Designing a nanobody against a cyclophilin-like protein

The target is a cyclophilin-like domain-containing protein from Neolewinella marina. Its site spans several strands and neighbouring loops, mixing tyrosines and aliphatic side chains with charged ones.

Target sequence: MSPAFVLLSGWLVFGGPACAQPTGNSLSDDTDPQLSQANRTLHIGQDTFEVLLTESASTTELLSLLPLTLEMEDLHANEKYAELPRALPTSPYKPGEIQAGDVMLYGSTTLVIFYETFPTSYRYTKLGRIGNVSGLKAALGAGSVAVRLERGQ

Starting nanobody sequence: QVQLQESGGGLVQAGGSLRLSCAASGSILDFEEMGWYRQAPGKEREQVAGITRFRKAKYADSVKGRFTISRDNDTVYLQMNSLKPEDTAVYYCAAMAFIDAYSDDTETYWGQGTQVTVSS

Residues are numbered sequentially along each chain, not by an antibody scheme. All structures and binding outcomes here come from computation, and none has been measured.

At the start, the binder's CDR2 loop lies against the strands around target L75, E79 and Y81. CDR1 meets target Y106 and Y122, and CDR3 reaches target K94 and R123. Each round mutates the baseline, meaning the best design so far.

Round 1. What happens when the binder takes R53→Y and F54→V together in CDR2?

Prediction: Computed binding goes down, and the baseline stays. Binder R53 forms a salt bridge with target E79 and hydrogen bonds to Y122 and Y124, while binder F54 nestles among target L75, Y81, Y106, T110 and V112. The variant cannot be placed reliably. Losing either the charge pair or the ring in that pocket could be responsible.

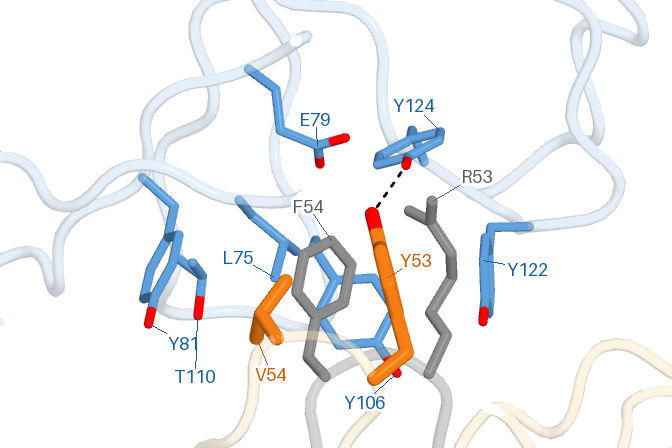
R53→Y and F54→V are shown with old side chains in gray, new ones in orange, and target residues, including E79, Y81 and Y122, in blue. Each close-up shows one of several predicted models, with close polar atoms joined by dashes; the discussion ignores those that don't recur across predictions.

Round 2. How does Y59→H, further along the binder's CDR2, fare?

Prediction: Computed binding is about the same, and the mutation is not kept. Binder Y59 has no lasting contact with the target, so there may be little to lose. The variant's placement is uncertain, leaving the histidine's role unknown.

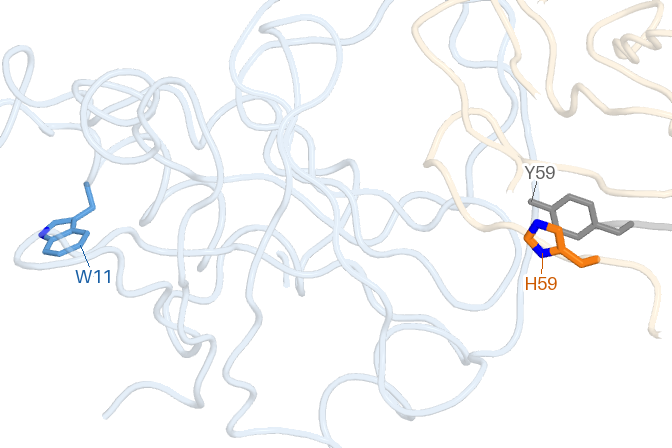
Y59→H is shown with target W11.

Round 3. What does F54→W do to the binder?

Prediction: The variant is expected to be a weaker binder and is dropped. Tryptophan is still aromatic, but its fused rings may be too bulky for the space phenylalanine fills between target Y81, Y106 and V112. No dependable bound structure emerges to confirm this.

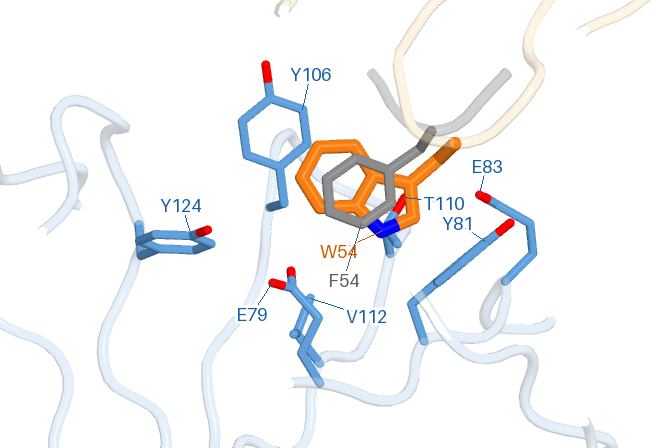
F54→W is shown with target residues including Y81, Y106 and V112.

Round 4. What follows from pairing the binder's F54→L with F98→D in CDR3?

Prediction: The pair is predicted to diminish binding, so the baseline stands. Leucine is hydrophobic but lacks the flat face that phenylalanine offers the target's tyrosines. Binder F98 only grazes target K94 and S121, which makes position 54 the likelier cause, though the mutations are not separated and the new contacts are unresolved.

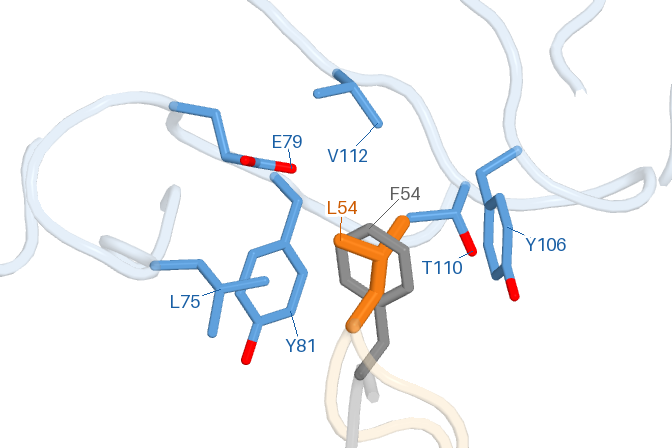
F54→L is shown with target residues including L75, Y81 and Y106.

Round 5. How does the binder respond to R53→S alone?

Prediction: It is predicted to bind worse, and arginine stays. The variant has no well-defined placement, but serine is probably too short to reach target E79 and Y124 or to lie against Y122 as arginine does.

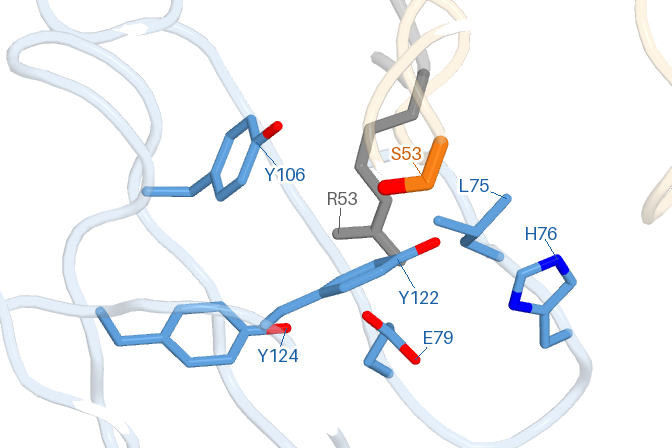
R53→S is shown with target residues including E79, Y122 and Y124.

Round 6. What is the effect of E33→F in the binder's CDR1 with T108→S in CDR3?

Prediction: The modelled interface deteriorates, and neither mutation is retained. Binder E33 only brushes the target stretch from W11 to F14, and binder T108 has no consistent partner. With no trustworthy pose for the variant, these sparse contacts do not explain the loss.

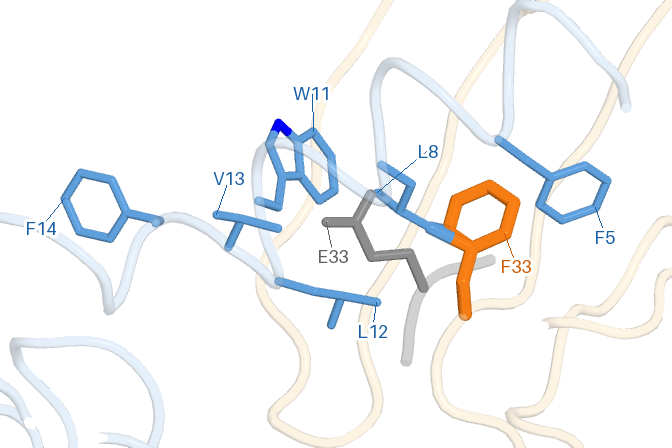
E33→F is shown with target residues including W11, L12, V13 and F14.

Round 7. What does F54→Y do to the binder?

Prediction: It is predicted to boost binding, and the variant becomes the baseline. The pose shifts, yet the ring keeps its neighbours, target L75, Y81, Y106, T110 and V112. It now also rests against target E79 and Y124 and hydrogen bonds to them. Tyrosine appears to suit a pocket with hydrophobic walls and a polar end, since its hydroxyl finds partners while the ring stays the same size.

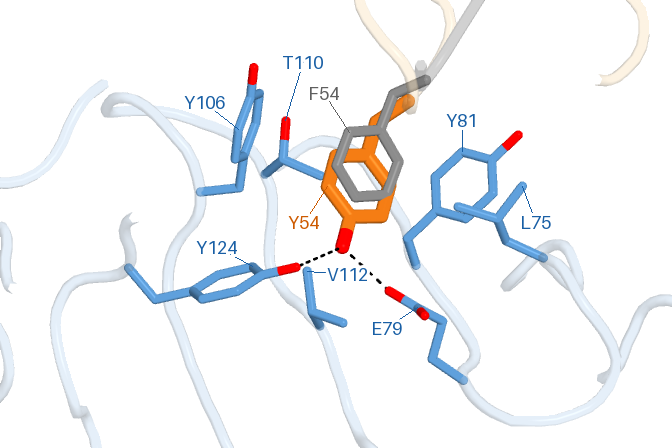
F54→Y is shown with target residues including E79, Y81, Y106 and Y124.

Round 8. How does A97→L in the binder's CDR3 compare with the baseline?

Prediction: Computed binding is essentially unchanged, so alanine stays. Binder A97 makes no steady contact, and leucine only skims target Y122. The pose adjusts and binder R53 settles against target L75, but these additions seem too marginal to matter.

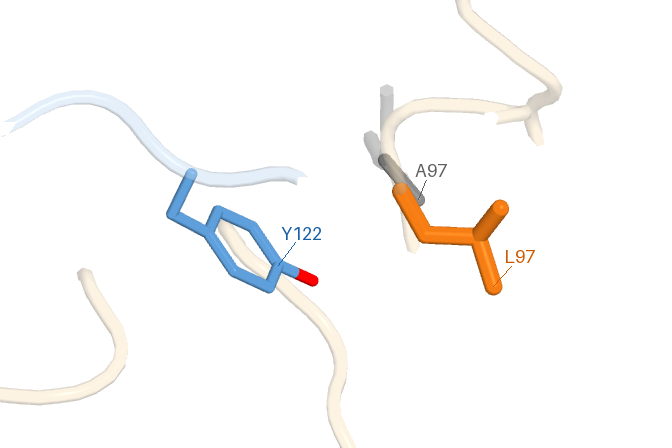
A97→L is shown with target Y122.

Round 9. What comes of R55→E in the binder's CDR2 together with D104→E in CDR3?

Prediction: Computed binding goes down, and both are discarded. In the baseline, binder R55 forms a salt bridge with target E73, as does binder D104 with target R123. Reversing the first charge may cause repulsion, while lengthening the acid may misalign its pairing. The variant's pose is uncertain, and either could contribute.

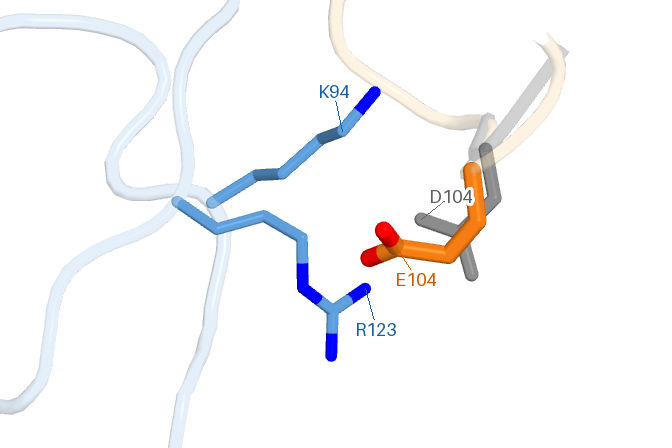
D104→E is shown with target K94 and R123, with the variant laid onto the earlier design's pose.

Round 10. What if the binder takes F31→L in CDR1 along with Y54→F?

Prediction: This variant is predicted to bind worse, and the baseline holds. Binder F31 has only a glancing contact with target Y122, whereas Y54→F removes the hydroxyl that can bond to target E79 and Y124. That loss would agree with round 7, although the variant cannot be positioned with confidence and F31→L may share the blame.

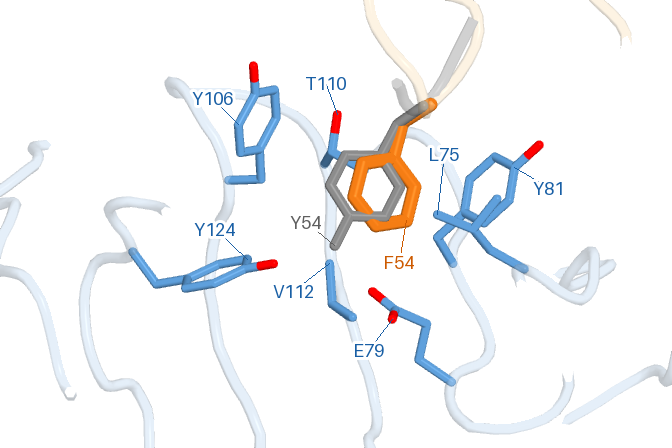
Y54→F is laid onto the earlier design's pose, with target residues including E79 and Y124.

Round 11. How does the binder fare with Y54→V alone?

Prediction: It is expected to be a far weaker binder, and tyrosine stays. No reliable complex results. Small, branched valine presumably can neither fill the pocket beside target Y81 and Y106 nor replace the hydrogen bonds to E79 and Y124.

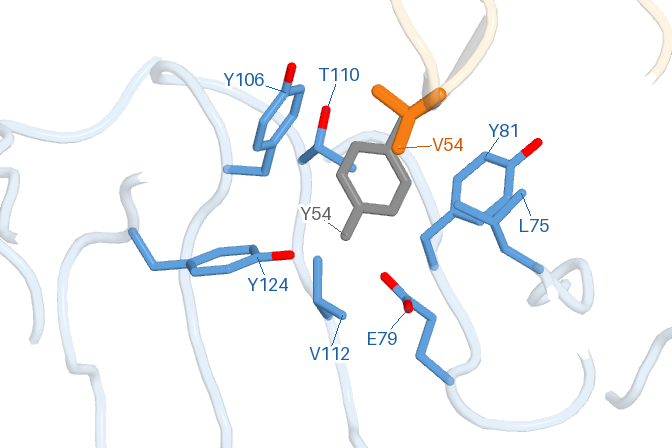
Y54→V is shown with target residues including E79, Y81, Y106 and Y124.

Round 12. What happens with R53→Y in the binder's CDR2 and T106→Y in its CDR3?

Prediction: The modelled interface improves, and both mutations enter the baseline. Binder position 53 gives up its salt bridge to target E79 and its hydrogen bond to Y124. The new ring lies against target L75 and H76 as well as Y106 and Y122. The binder's own residue 106 has no stable contact before or after.

As the pose moves, binder D30 trades a backbone hydrogen bond to target Y122 for a salt bridge with K94 and contact with S121. Binder R55 leaves target E73 for L75, and binder D100 loses a backbone hydrogen bond to target K94. Broader packing at 53 plausibly offsets the lost charge, though neither mutation is tested alone. This also suggests that valine at 54 is the main problem in round 1.

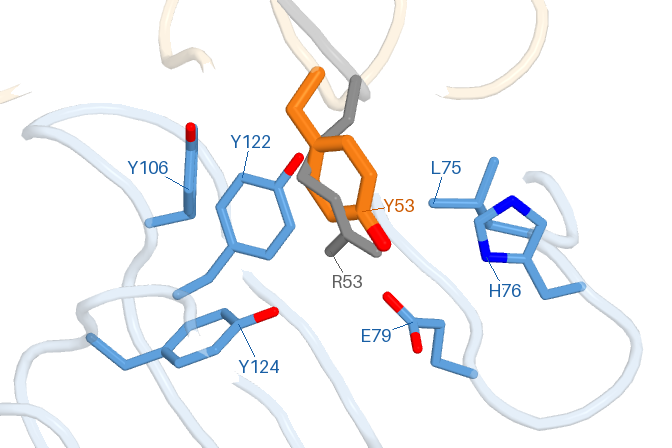
R53→Y is shown with target residues including L75, H76, E79 and Y122.

Round 13. What do E32→D in CDR1 and Y102→H in CDR3 do to the binder?

Prediction: Computed binding goes up, and both are carried forward. The shorter acid at 32 keeps a hydrogen bond to target Y106 and replaces packing there with a backbone hydrogen bond, perhaps by letting the loop approach more closely. Binder residue 102 remains peripheral, lightly touching target R123 and now P92.

In the shifted pose, binder D30 and K56 gain hydrogen bonds to target S121 and T109 respectively, and binder A101 meets target Y93. Binder D30 loses its salt bridge to target K94, while binder Y53 and R55 come away from target Y106 and L75 respectively. The gain cannot be assigned to either mutation.

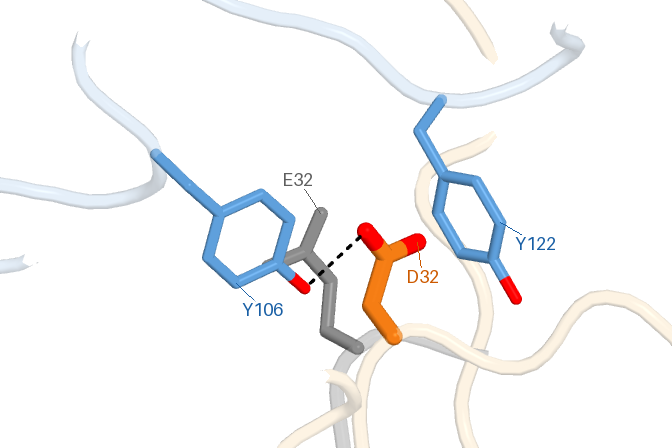
E32→D is shown with target Y106 and Y122.

Round 14. How does the binder respond to I28→D and D30→Y in CDR1, plus A97→S in CDR3?

Prediction: It is predicted to bind better and becomes the baseline. Binder D30 hydrogen bonds to target S121 and touches Y122, whereas the tyrosine lies across both and hydrogen bonds to target K94. Target Y122 also gains a backbone hydrogen bond from binder F31 and packing from binder D32. Binder positions 28 and 97 have no persistent contacts in either design, so the ring's reach is a likely, though unproven, explanation.

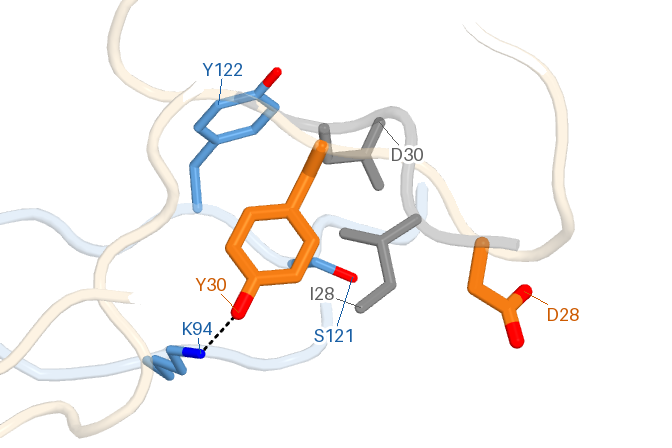
D30→Y and I28→D are shown with target K94, S121 and Y122.

Round 15. What is the effect of D32→W in the binder's CDR1?

Prediction: The modelled interface deteriorates sharply, and aspartate stays. The hydrogen bonds to target Y106 and the packing against Y122 give way to a faint touch on Y106. The pose shifts, binder Y30 loses its bond to target K94, and binder A101 parts from target Y93. Tryptophan probably cannot fit this close polar contact and displaces the surrounding loops.

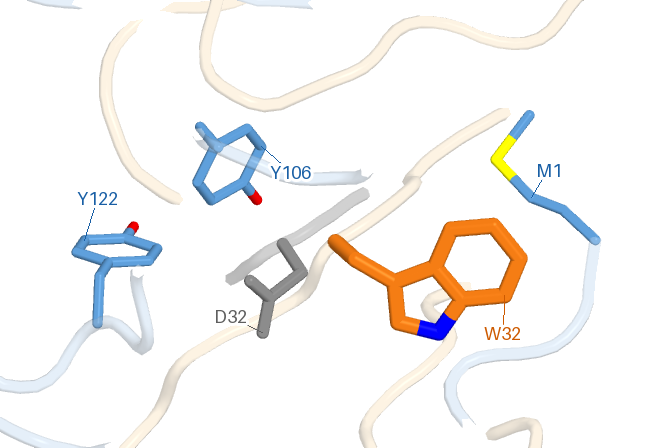
D32→W is shown with target M1, Y106 and Y122.

The best design comes from round 14 and is expected to be a far stronger binder than the start, with a confidently modelled interface. It carries I28→D, D30→Y, E32→D, R53→Y, F54→Y, A97→S, Y102→H and T106→Y.

Final sequence: QVQLQESGGGLVQAGGSLRLSCAASGSDLYFDEMGWYRQAPGKEREQVAGITYYRKAKYADSVKGRFTISRDNDTVYLQMNSLKPEDTAVYYCAAMSFIDAHSDDYETYWGQGTQVTVSS

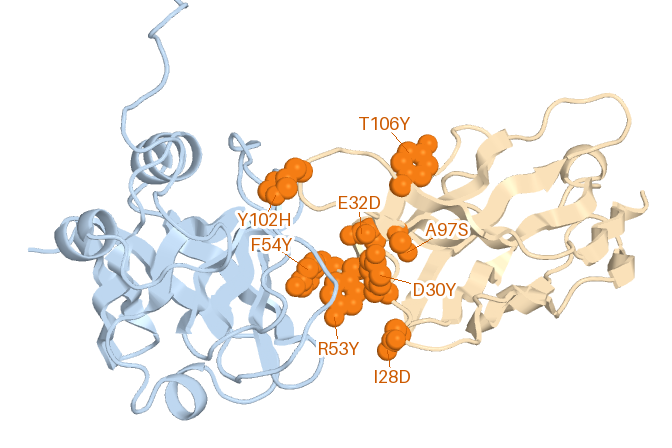
The final complex is shown with the target in pale blue, the binder in pale orange and side chains that differ from the start as orange spheres.

Against this target, the predictions most clearly favor tyrosine at binder position 54, with its ring among target L75, Y81, Y106 and V112 and its hydroxyl by E79 and Y124. On the evidence of combined mutations, they also favor tyrosine at 53 against target L75, H76 and Y122, tyrosine at 30 reaching target K94, and a short acid at 32 bonding to target Y106. The binder's CDR3 holds target K94 and R123 largely through backbone hydrogen bonds, while binder D104 and K56 pair with target R123 and E83 respectively.

The predictions disfavor aliphatic residues or tryptophan at binder position 54, serine at 53, tryptophan at 32, and the combinations of R55→E with D104→E and E33→F with T108→S. Overall, they favor rings that fit the available space and bring a polar group within reach of a partner.